Interviewer: What surface does this nanobody cover? The target is an ATP-binding cassette domain-containing protein from Periweissella, possibly just one domain of it.

Target sequence: MLELKKLSFAYNETDIIFKNLTKKIPYKRIGIIGSNGIGKTTLLNLIDGRDKYTGTINCSKSTFLVDFDLEKYGAFTVAEFFEMISSLKSFNSDLLYELCEKVNVNQLLDKKIKNLSKGSNKKIALLVAFASHRELLLLDEPFEAIDAASNQALMEILPRLEKELIIVSHDLGYLKCSVDKVYVMEGGKLDEL

Starting nanobody: QVQLQESGGGTVQPGGSLKLSCSAAPETSFRFRIMGWFRQAPGQEREFVAGIGSGLGFPYYADSVKGRFTISRDNAMNAVYLQMNSVKAEDTAVYYCAARRRFGTISIPENYDYWGQGTQVTVSS

Backbone model:
Amino acid sequence: MLELKKLSFAYNETDIIFKNLTKKIPYKRIGIIGSNGIGKTTLLNLIDGRDKYTGTINCSKSTFLVDFDLEKYGAFTVAEFFEMISSLKSFNSDLLYELCEKVNVNQLLDKKIKNLSKGSNKKIALLVAFASHRELLLLDEPFEAIDAASNQALMEILPRLEKELIIVSHDLGYLKCSVDKVYVMEGGKLDEL
Amino acid sequence: QVQLQESGGGTVQPGGSLKLSCSAAPETSFRFRIMGWFRQAPGQEREFVAGIGSGLGFPYYADSVKGRFTISRDNAMNAVYLQMNSVKAEDTAVYYCAARRRFGTISIPENYDYWGQGTQVTVSS
Repeated sequence: MLELKKLSFAYNETDIIFKNLTKKIPYKRIGIIGSNGIGKTTLLNLIDGRDKYTGTINCSKSTFLVDFDLEKYGAFTVAEFFEMISSLKSFNSDLLYELCEKVNVNQLLDKKIKNLSKGSNKKIALLVAFASHRELLLLDEPFEAIDAASNQALMEILPRLEKELIIVSHDLGYLKCSVDKVYVMEGGKLDEL
Repeated sequence: QVQLQESGGGTVQPGGSLKLSCSAAPETSFRFRIMGWFRQAPGQEREFVAGIGSGLGFPYYADSVKGRFTISRDNAMNAVYLQMNSVKAEDTAVYYCAARRRFGTISIPENYDYWGQGTQVTVSS
């Protein structure tokens, strides 16, 4: 899936996040745990090409870093937003329609996105990501603030997707059900749990 | 112009099995996003039996048929099937195939755009 070769990144001279991080990750689905502020989100951003770094990130898969902030679509109803997404060839509309029923989003269709709870926004954003044709999903705390029934539905969906995953989460139970291997990030290093 | 066609209805003994099939005629250039089955017994409203999506194929069942009926579909043929096992007298009804391309709750008949003519299933000794 992913290879890091001498990966180095700092926000400034005193905020060094990674220094020569070298790791070969053979698994298709991984979880990352670690303390808040240790660099988990930073790693996802670097993999998605959002910041400059030194060293090499080898990833042959198209990435999708999920943005749970849908505020710029706030005036749209959920239905209008999904119809827009469904018109784009970069998305699998058949899958999007099926997943709305599975995650019980159909009751939200008439609501404006700006009026949705944090958990509902996450569900909408996750469904769009699942329907994307991108091959590797980068998920930062996807289970947080989502109701238990919806998280259970996510646990049924994830194994059936033909996608690779990197999931940052504090919930080891959800991670172990979702990924092939869990890594611990500590001191700018990644080691298997 | 697109019509759904059911087959496989008939008479079956209590505890027996029956398989219903449904497909579109003529062949369509598009895939139905949801296909399913509804049924209507004399003097009752049409009720949801089972439904299935075209993506990952998650099945949905009314509580009254869970564990006894199995829905499946063939996306290439745009066809849906209902395997009815351990049938009961209360399963006697006209069974309707239904399909749609739009969003909506799977168990609500008003959300379906395409319907079959219905096929009679009778459970009797």

Designer: It covers a largely helical patch, where the target's acidic D94, E98 and E101 and basic K102 and R160 lie among hydrophobic side chains such as L95, Y97 and I157. All three binder CDR loops reach it. Numbering runs sequentially along each chain, without an antibody scheme. None of these binders has been made or tested, so every structure and binding effect here is a prediction.

Interviewer: What does Y60F do in the binder's CDR2?

Designer: The variant is predicted to bind more tightly and becomes the working design. Y60 lies against the target's E101 and K102 and hydrogen-bonds to the K102 backbone. Phenylalanine gives up that bond but keeps the packing, while binder F103 gains contact with target E83. The ring seems to matter more than the hydroxyl, which may not repay the cost of leaving water.

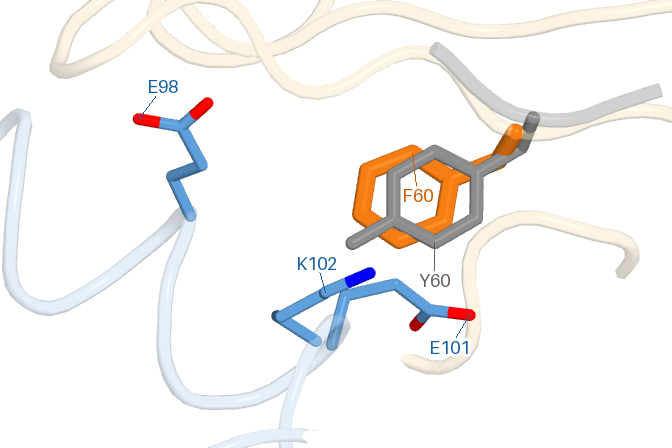
Y60F beside target E98, E101 and K102, with the old side chain gray, the new one orange and target residues blue. Throughout, dashed lines are the polar contacts of just the one model drawn; the text counts only contacts that most of the models share.

Interviewer: And S54K/F60K, both in CDR2?

Designer: It is predicted to bind more weakly, so the working design stands. K54 keeps serine's contact with target D94 and adds a salt bridge. K60 bridges to target E101 but loses the ring's packing against E101 and K102. Exposed charge pairs may be poor compensation for that packing, though the two mutations cannot be separated.

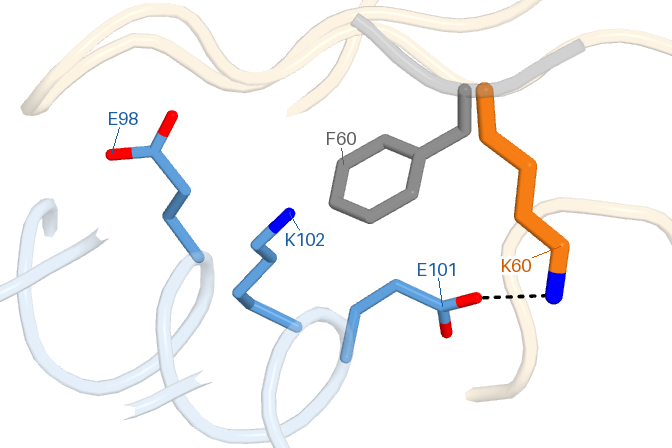
F60K with target E98, E101 and K102.

Interviewer: What about L56Q, in the same loop?

Designer: Binding is predicted to be much weaker. Binder L56 nestles against target L95 and R160, and its backbone hydrogen-bonds to E98 and R160. With glutamine, the complex has no reliable arrangement. A polar amide probably suits this greasy spot less well than leucine does.

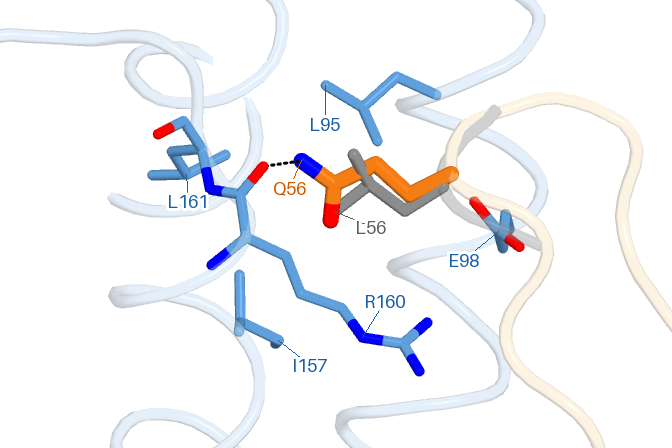
L56Q among target L95, E98, I157, R160 and L161.

Interviewer: How does F58T/I106V fare?

Designer: This pair is also predicted to bind far more weakly. In CDR2, F58 rests against target E98, K102, I157 and R160. Threonine adds hydrogen bonds to E98 and R160 but no longer packs against I157 or R160. In CDR3, V106 keeps isoleucine's packing and backbone bond with target E101, while binder F103 loses E83. I suspect the missing ring, but both side chains shrink together.

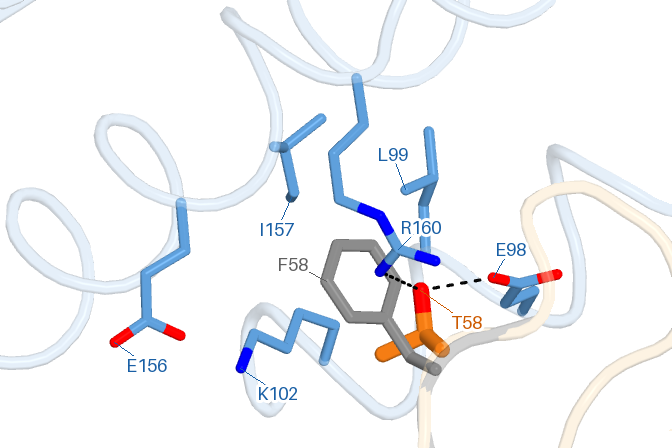
F58T with target E98, L99, K102, E156, I157 and R160.

Interviewer: What happens with G57W?

Designer: Predicted binding weakens sharply. The backbone of G57, in CDR2, hydrogen-bonds to target E98, and with tryptophan the nanobody has no convincing placement. The large ring may crowd the loop or disfavor a backbone shape that glycine allows.

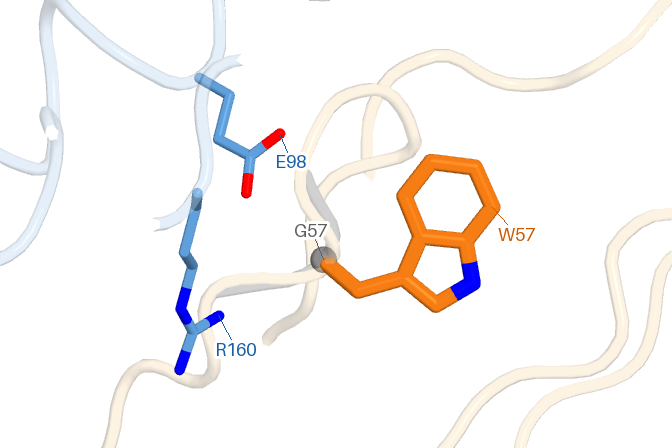
G57W near target E98 and R160.

Interviewer: And I106M in CDR3?

Designer: That variant is predicted to bind more weakly. Methionine has the same packing and backbone hydrogen bond with target E101 as isoleucine, so the contacts do not explain it. Perhaps the stiffer, branched side chain steadies the loop better.

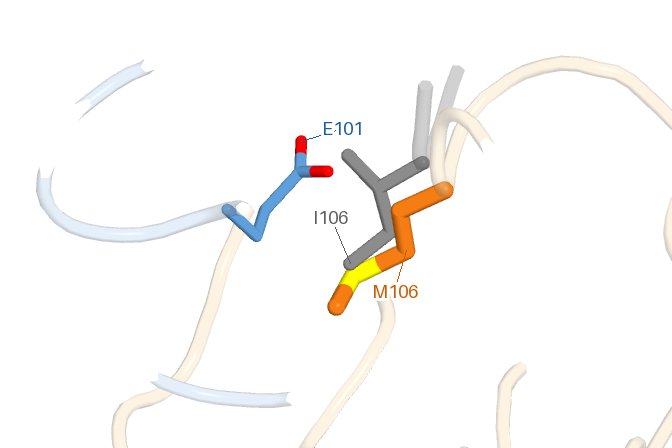
I106M beside target E101.

Interviewer: Back in CDR2, what does G53N do?

Designer: It is predicted to bind much more weakly. Binder G53 only grazes target E98, and asparagine leaves no trustworthy model of the complex. Its amide may be too large or wrongly shaped for the space there.

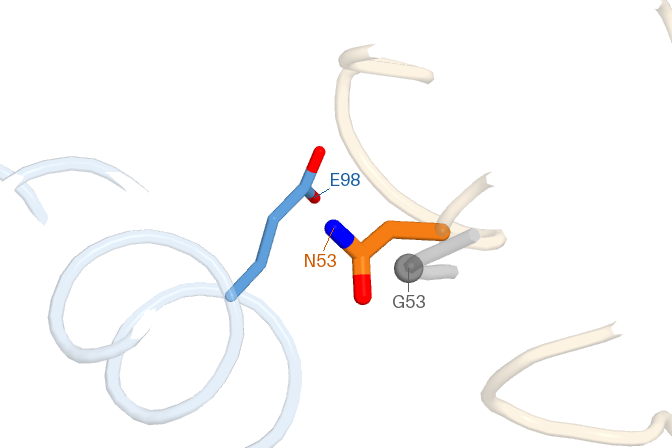
G53N next to target E98.

Interviewer: What about F60T/T105F?

Designer: Weaker binding is predicted, and the working design still carries only Y60F. T60 loses the ring's packing and just brushes target E101. In CDR3, T105 has only a glancing contact with target E101 and N106, whereas F105 lies against both, plus Y97 and L109. Meanwhile, binder R31 loses its salt bridge to D94, and binder R33 its hydrogen bonds to S93 and Y97. The new packing apparently does not cover those losses.

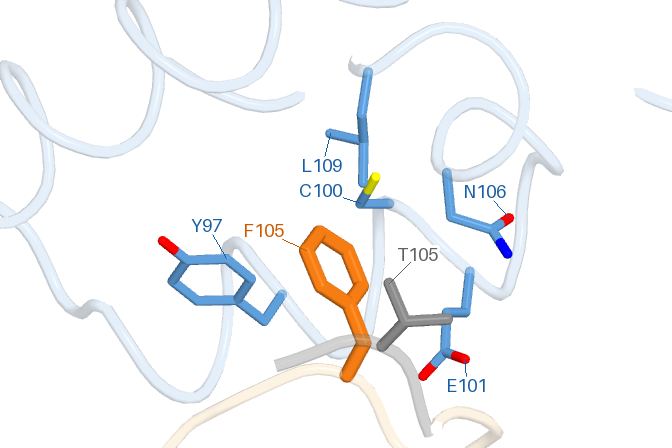
T105F with target Y97, C100, E101, N106 and L109, the old binder superimposed on the new pose.

Interviewer: How does G53S/G104R turn out?

Designer: It is predicted to bind more tightly, and both mutations enter the working design. Serine at 53 hydrogen-bonds to target E98, so a small hydroxyl seems to suit a place where asparagine does not. In CDR3, R104 loses glycine's backbone bond to target N106 and finds no lasting partner.

The whole pose also shifts. Binder L56 now lies against E98, and CDR3 engages D94 through an R102 salt bridge and an F103 backbone bond. Binder R31 loses its bridge to D94, and R33 its bonds to S93 and Y97. With so much moving, neither mutation can take the credit alone.

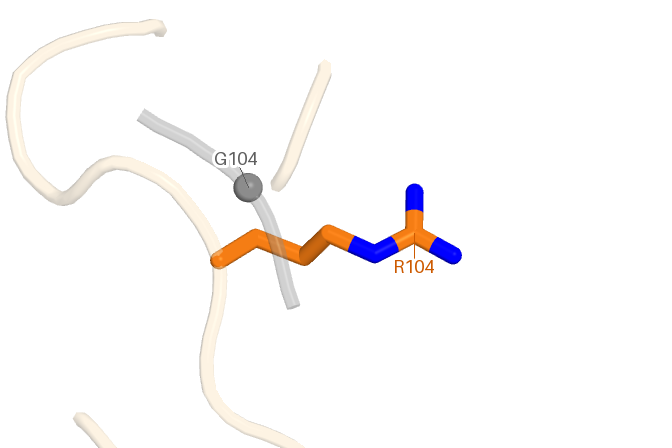
G104R with the old binder superimposed on the new pose and no target residue near enough to draw.

Interviewer: And R31N/R33K in CDR1?

Designer: Predicted binding is essentially unchanged, so the pair is not kept. Neither arginine nor asparagine at 31 holds a steady contact in this pose. K33 stays against target D94 but loses arginine's salt bridge to E98, which suggests that bridge is dispensable.

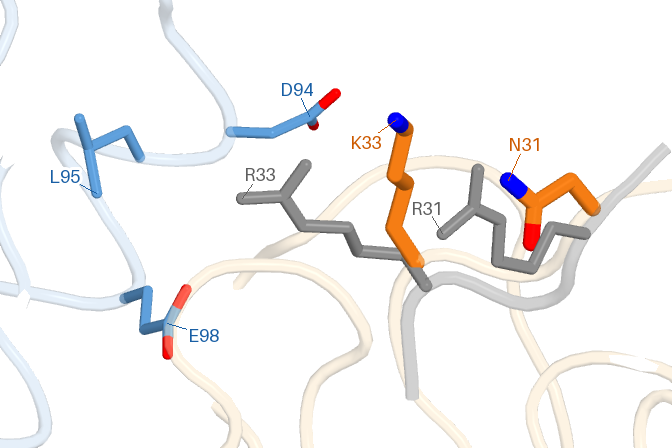
R31N/R33K with target D94, L95 and E98.

Interviewer: What comes of G55E/R102Y?

Designer: The variant is predicted to bind far more weakly. In the working design, G55 in CDR2 skims target E98, while R102 in CDR3 lies against D94 and forms a salt bridge with it. The variant's placement is too uncertain to read contacts from. Adding an acid and removing a base could each hurt beside these acidic residues.

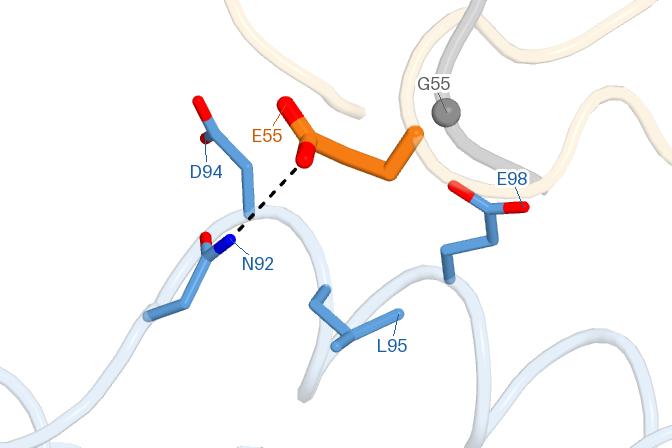
G55E near target N92, D94, L95 and E98.

Interviewer: What about G57E/F60R in CDR2?

Designer: This one is predicted to bind more weakly. Position 57 now bonds through its backbone to target R160, and glutamate keeps that bond without adding a salt bridge. R60 trades the ring's packing against target E101 and K102 for a bridge to E101, and binder L56 loses its packing against R160. As with lysine at 60, charge seems a poor substitute for the ring, though E57 may share the blame.

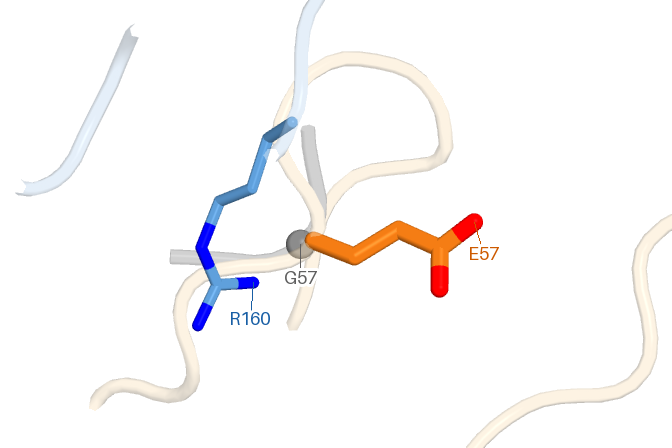
G57E beside target R160.

Interviewer: And G55V/F60Y?

Designer: The prediction is weaker binding. V55 replaces glycine's faint contact with target E98 by packing against D94 and L95. Y60 still lies against E101 but loses K102. The earlier preference for phenylalanine at 60 points to the tyrosine, although this pair cannot settle it.

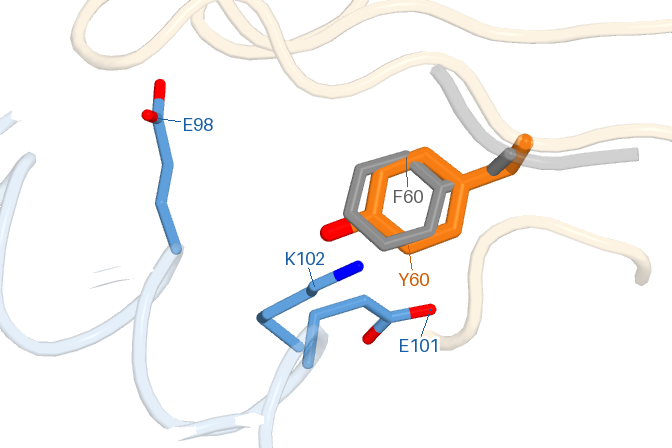
F60Y with target E98, E101 and K102.

Interviewer: How does R33K/G55V compare?

Designer: Tighter binding is predicted, making this the working design. K33 again keeps target D94 and drops the bridge to E98, while V55 settles against target L95. Binder F58 gains a backbone bond to E98, and F60 gains packing against it. Since R33K makes little difference alongside R31N, valine's hydrophobic contact is a plausible contributor, but it never appears alone.

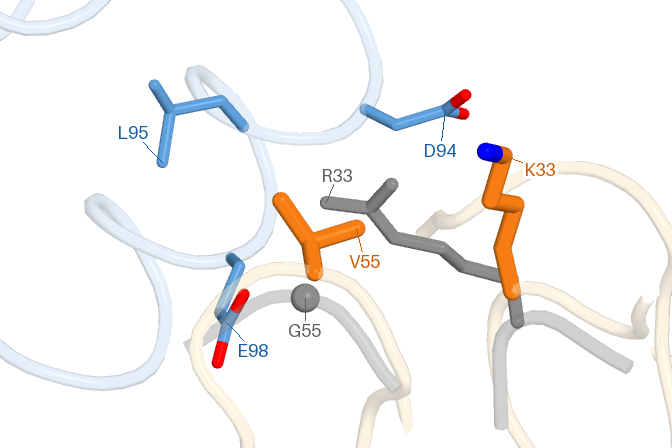
R33K/G55V with target D94, L95 and E98.

Interviewer: What does T28S/R100N do?

Designer: It is predicted to bind more tightly, and both mutations are carried forward. Neither position 28 in CDR1 nor 100 in CDR3 touches the target consistently, before or after. Binder R104, however, gains a salt bridge to target D94. The effect is presumably indirect, perhaps through loop shape.

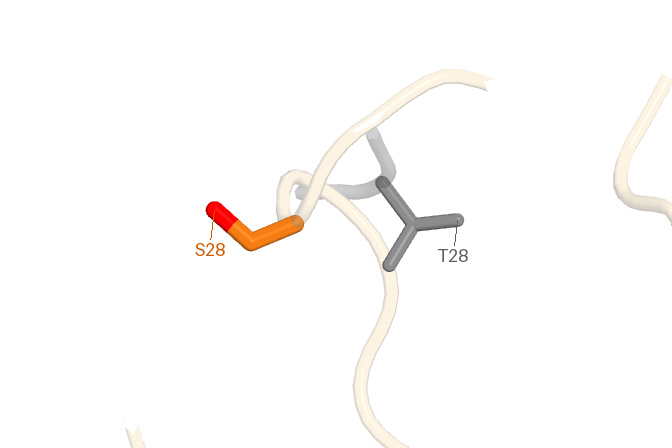
T28S with the old binder superimposed on the new pose and no target residue close enough to show.

Interviewer: What about V55K/T105Y?

Designer: Predicted binding is much weaker. K55 still lies against target L95, and Y105 turns threonine's marginal contacts into packing against Y97, E101, N106 and L109. Binder G57 and F58 gain contacts with E98, and S107 with E101. But binder K33 and the F103 backbone let go of D94, and L56 loses L161. A charge beside leucine may be costly, or the ring at 105 may nudge the binder out of place.

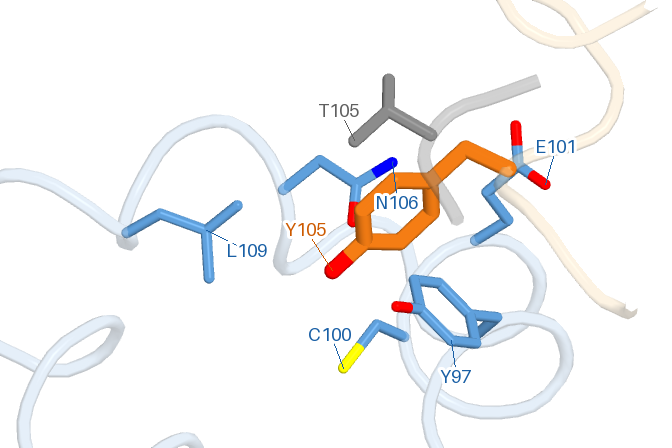
T105Y with target Y97, C100, E101, N106 and L109.

Interviewer: And F58Q/I106H?

Designer: It is predicted to bind far more weakly. Binder F58 lies against target K102, E156, I157 and R160, and I106 against E101. With both replaced by polar residues, no dependable pose emerges. Lost hydrophobic packing is the likely reason, though each position's share is unknown.

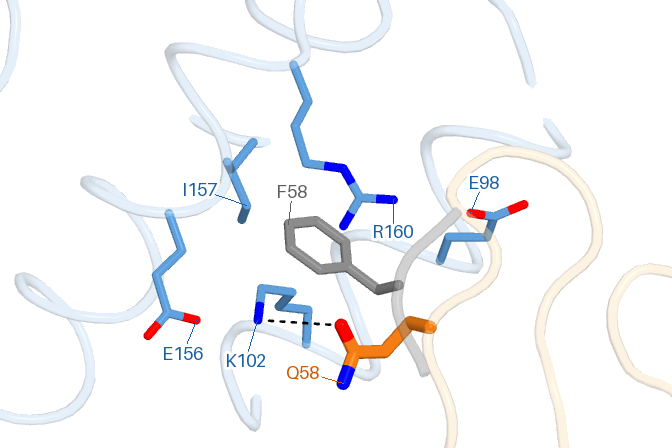
F58Q among target E98, K102, E156, I157 and R160.

Interviewer: How does F58Y/F103V fare?

Designer: The pair is predicted to bind more weakly. Y58 keeps most of the ring's contacts, exchanging packing against target E156 for a bond to its backbone. In CDR3, V103 keeps target D94, Y97 and E98 but no longer reaches E101. Binder K33 and V55 gain contacts with D94, and G57 with E98, while L56 loses L161 and R104 its bridge to D94. Either the added hydroxyl or the smaller side chain could be responsible.

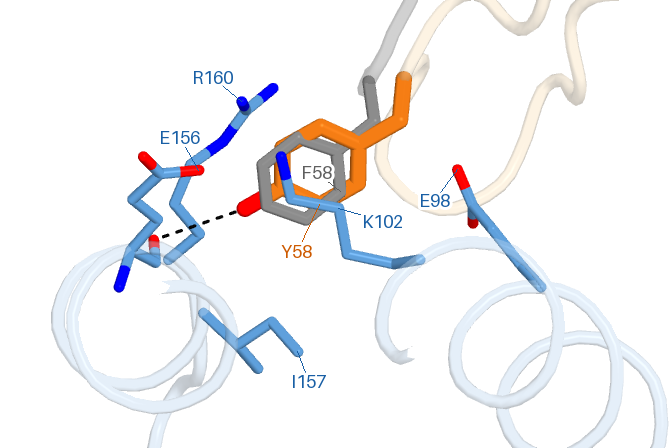
F58Y with target E98, K102, E156, I157 and R160.

Interviewer: Which design comes out best overall?

Designer: The one carrying T28S/R33K/G53S/G55V/Y60F/R100N/G104R. It is predicted to bind much more tightly than the starting nanobody, with a confidently modelled interface.

Final sequence: QVQLQESGGGTVQPGGSLKLSCSAAPESSFRFKIMGWFRQAPGQEREFVAGISSVLGFPFYADSVKGRFTISRDNAMNAVYLQMNSVKAEDTAVYYCAANRRFRTISIPENYDYWGQGTQVTVSS

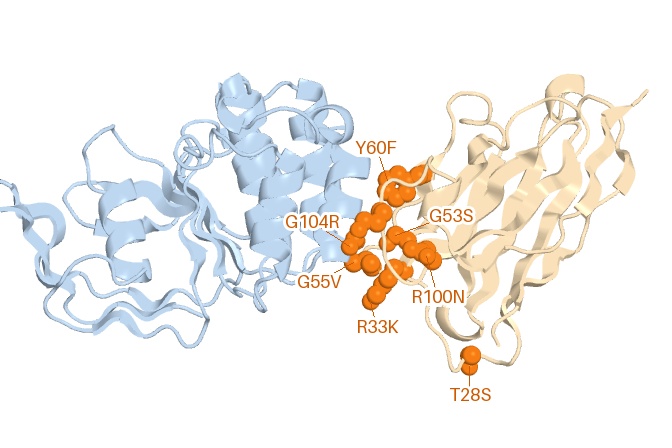
The final complex, with the target pale blue, the binder pale orange and side chains that differ from the start as orange spheres.

Interviewer: So what does this target want from a binder?

Designer: The predictions favor hydrophobic packing supported by backbone hydrogen bonds, despite the charged surface. In CDR2, they favor valine at 55 and leucine at 56 against target L95, phenylalanine at 58 against I157 and R160, and phenylalanine at 60 over E98, E101 and K102. Serine at 53 bonds to E98, and glycine at 57 offers its backbone to R160. In CDR3, F103 spans target D94 to E101, I106 holds E101, and R104 pairs with D94, which K33 in CDR1 also touches.

They disfavor glutamine at 56, tryptophan at 57, asparagine at 53 and methionine at 106. With less certainty, because these mutations come in pairs, they also disfavor replacing the rings at 58 and 103, or putting charges at 55 and 60 or aromatics at 105. New salt bridges are not predicted to help when they come at the cost of well-fitted packing.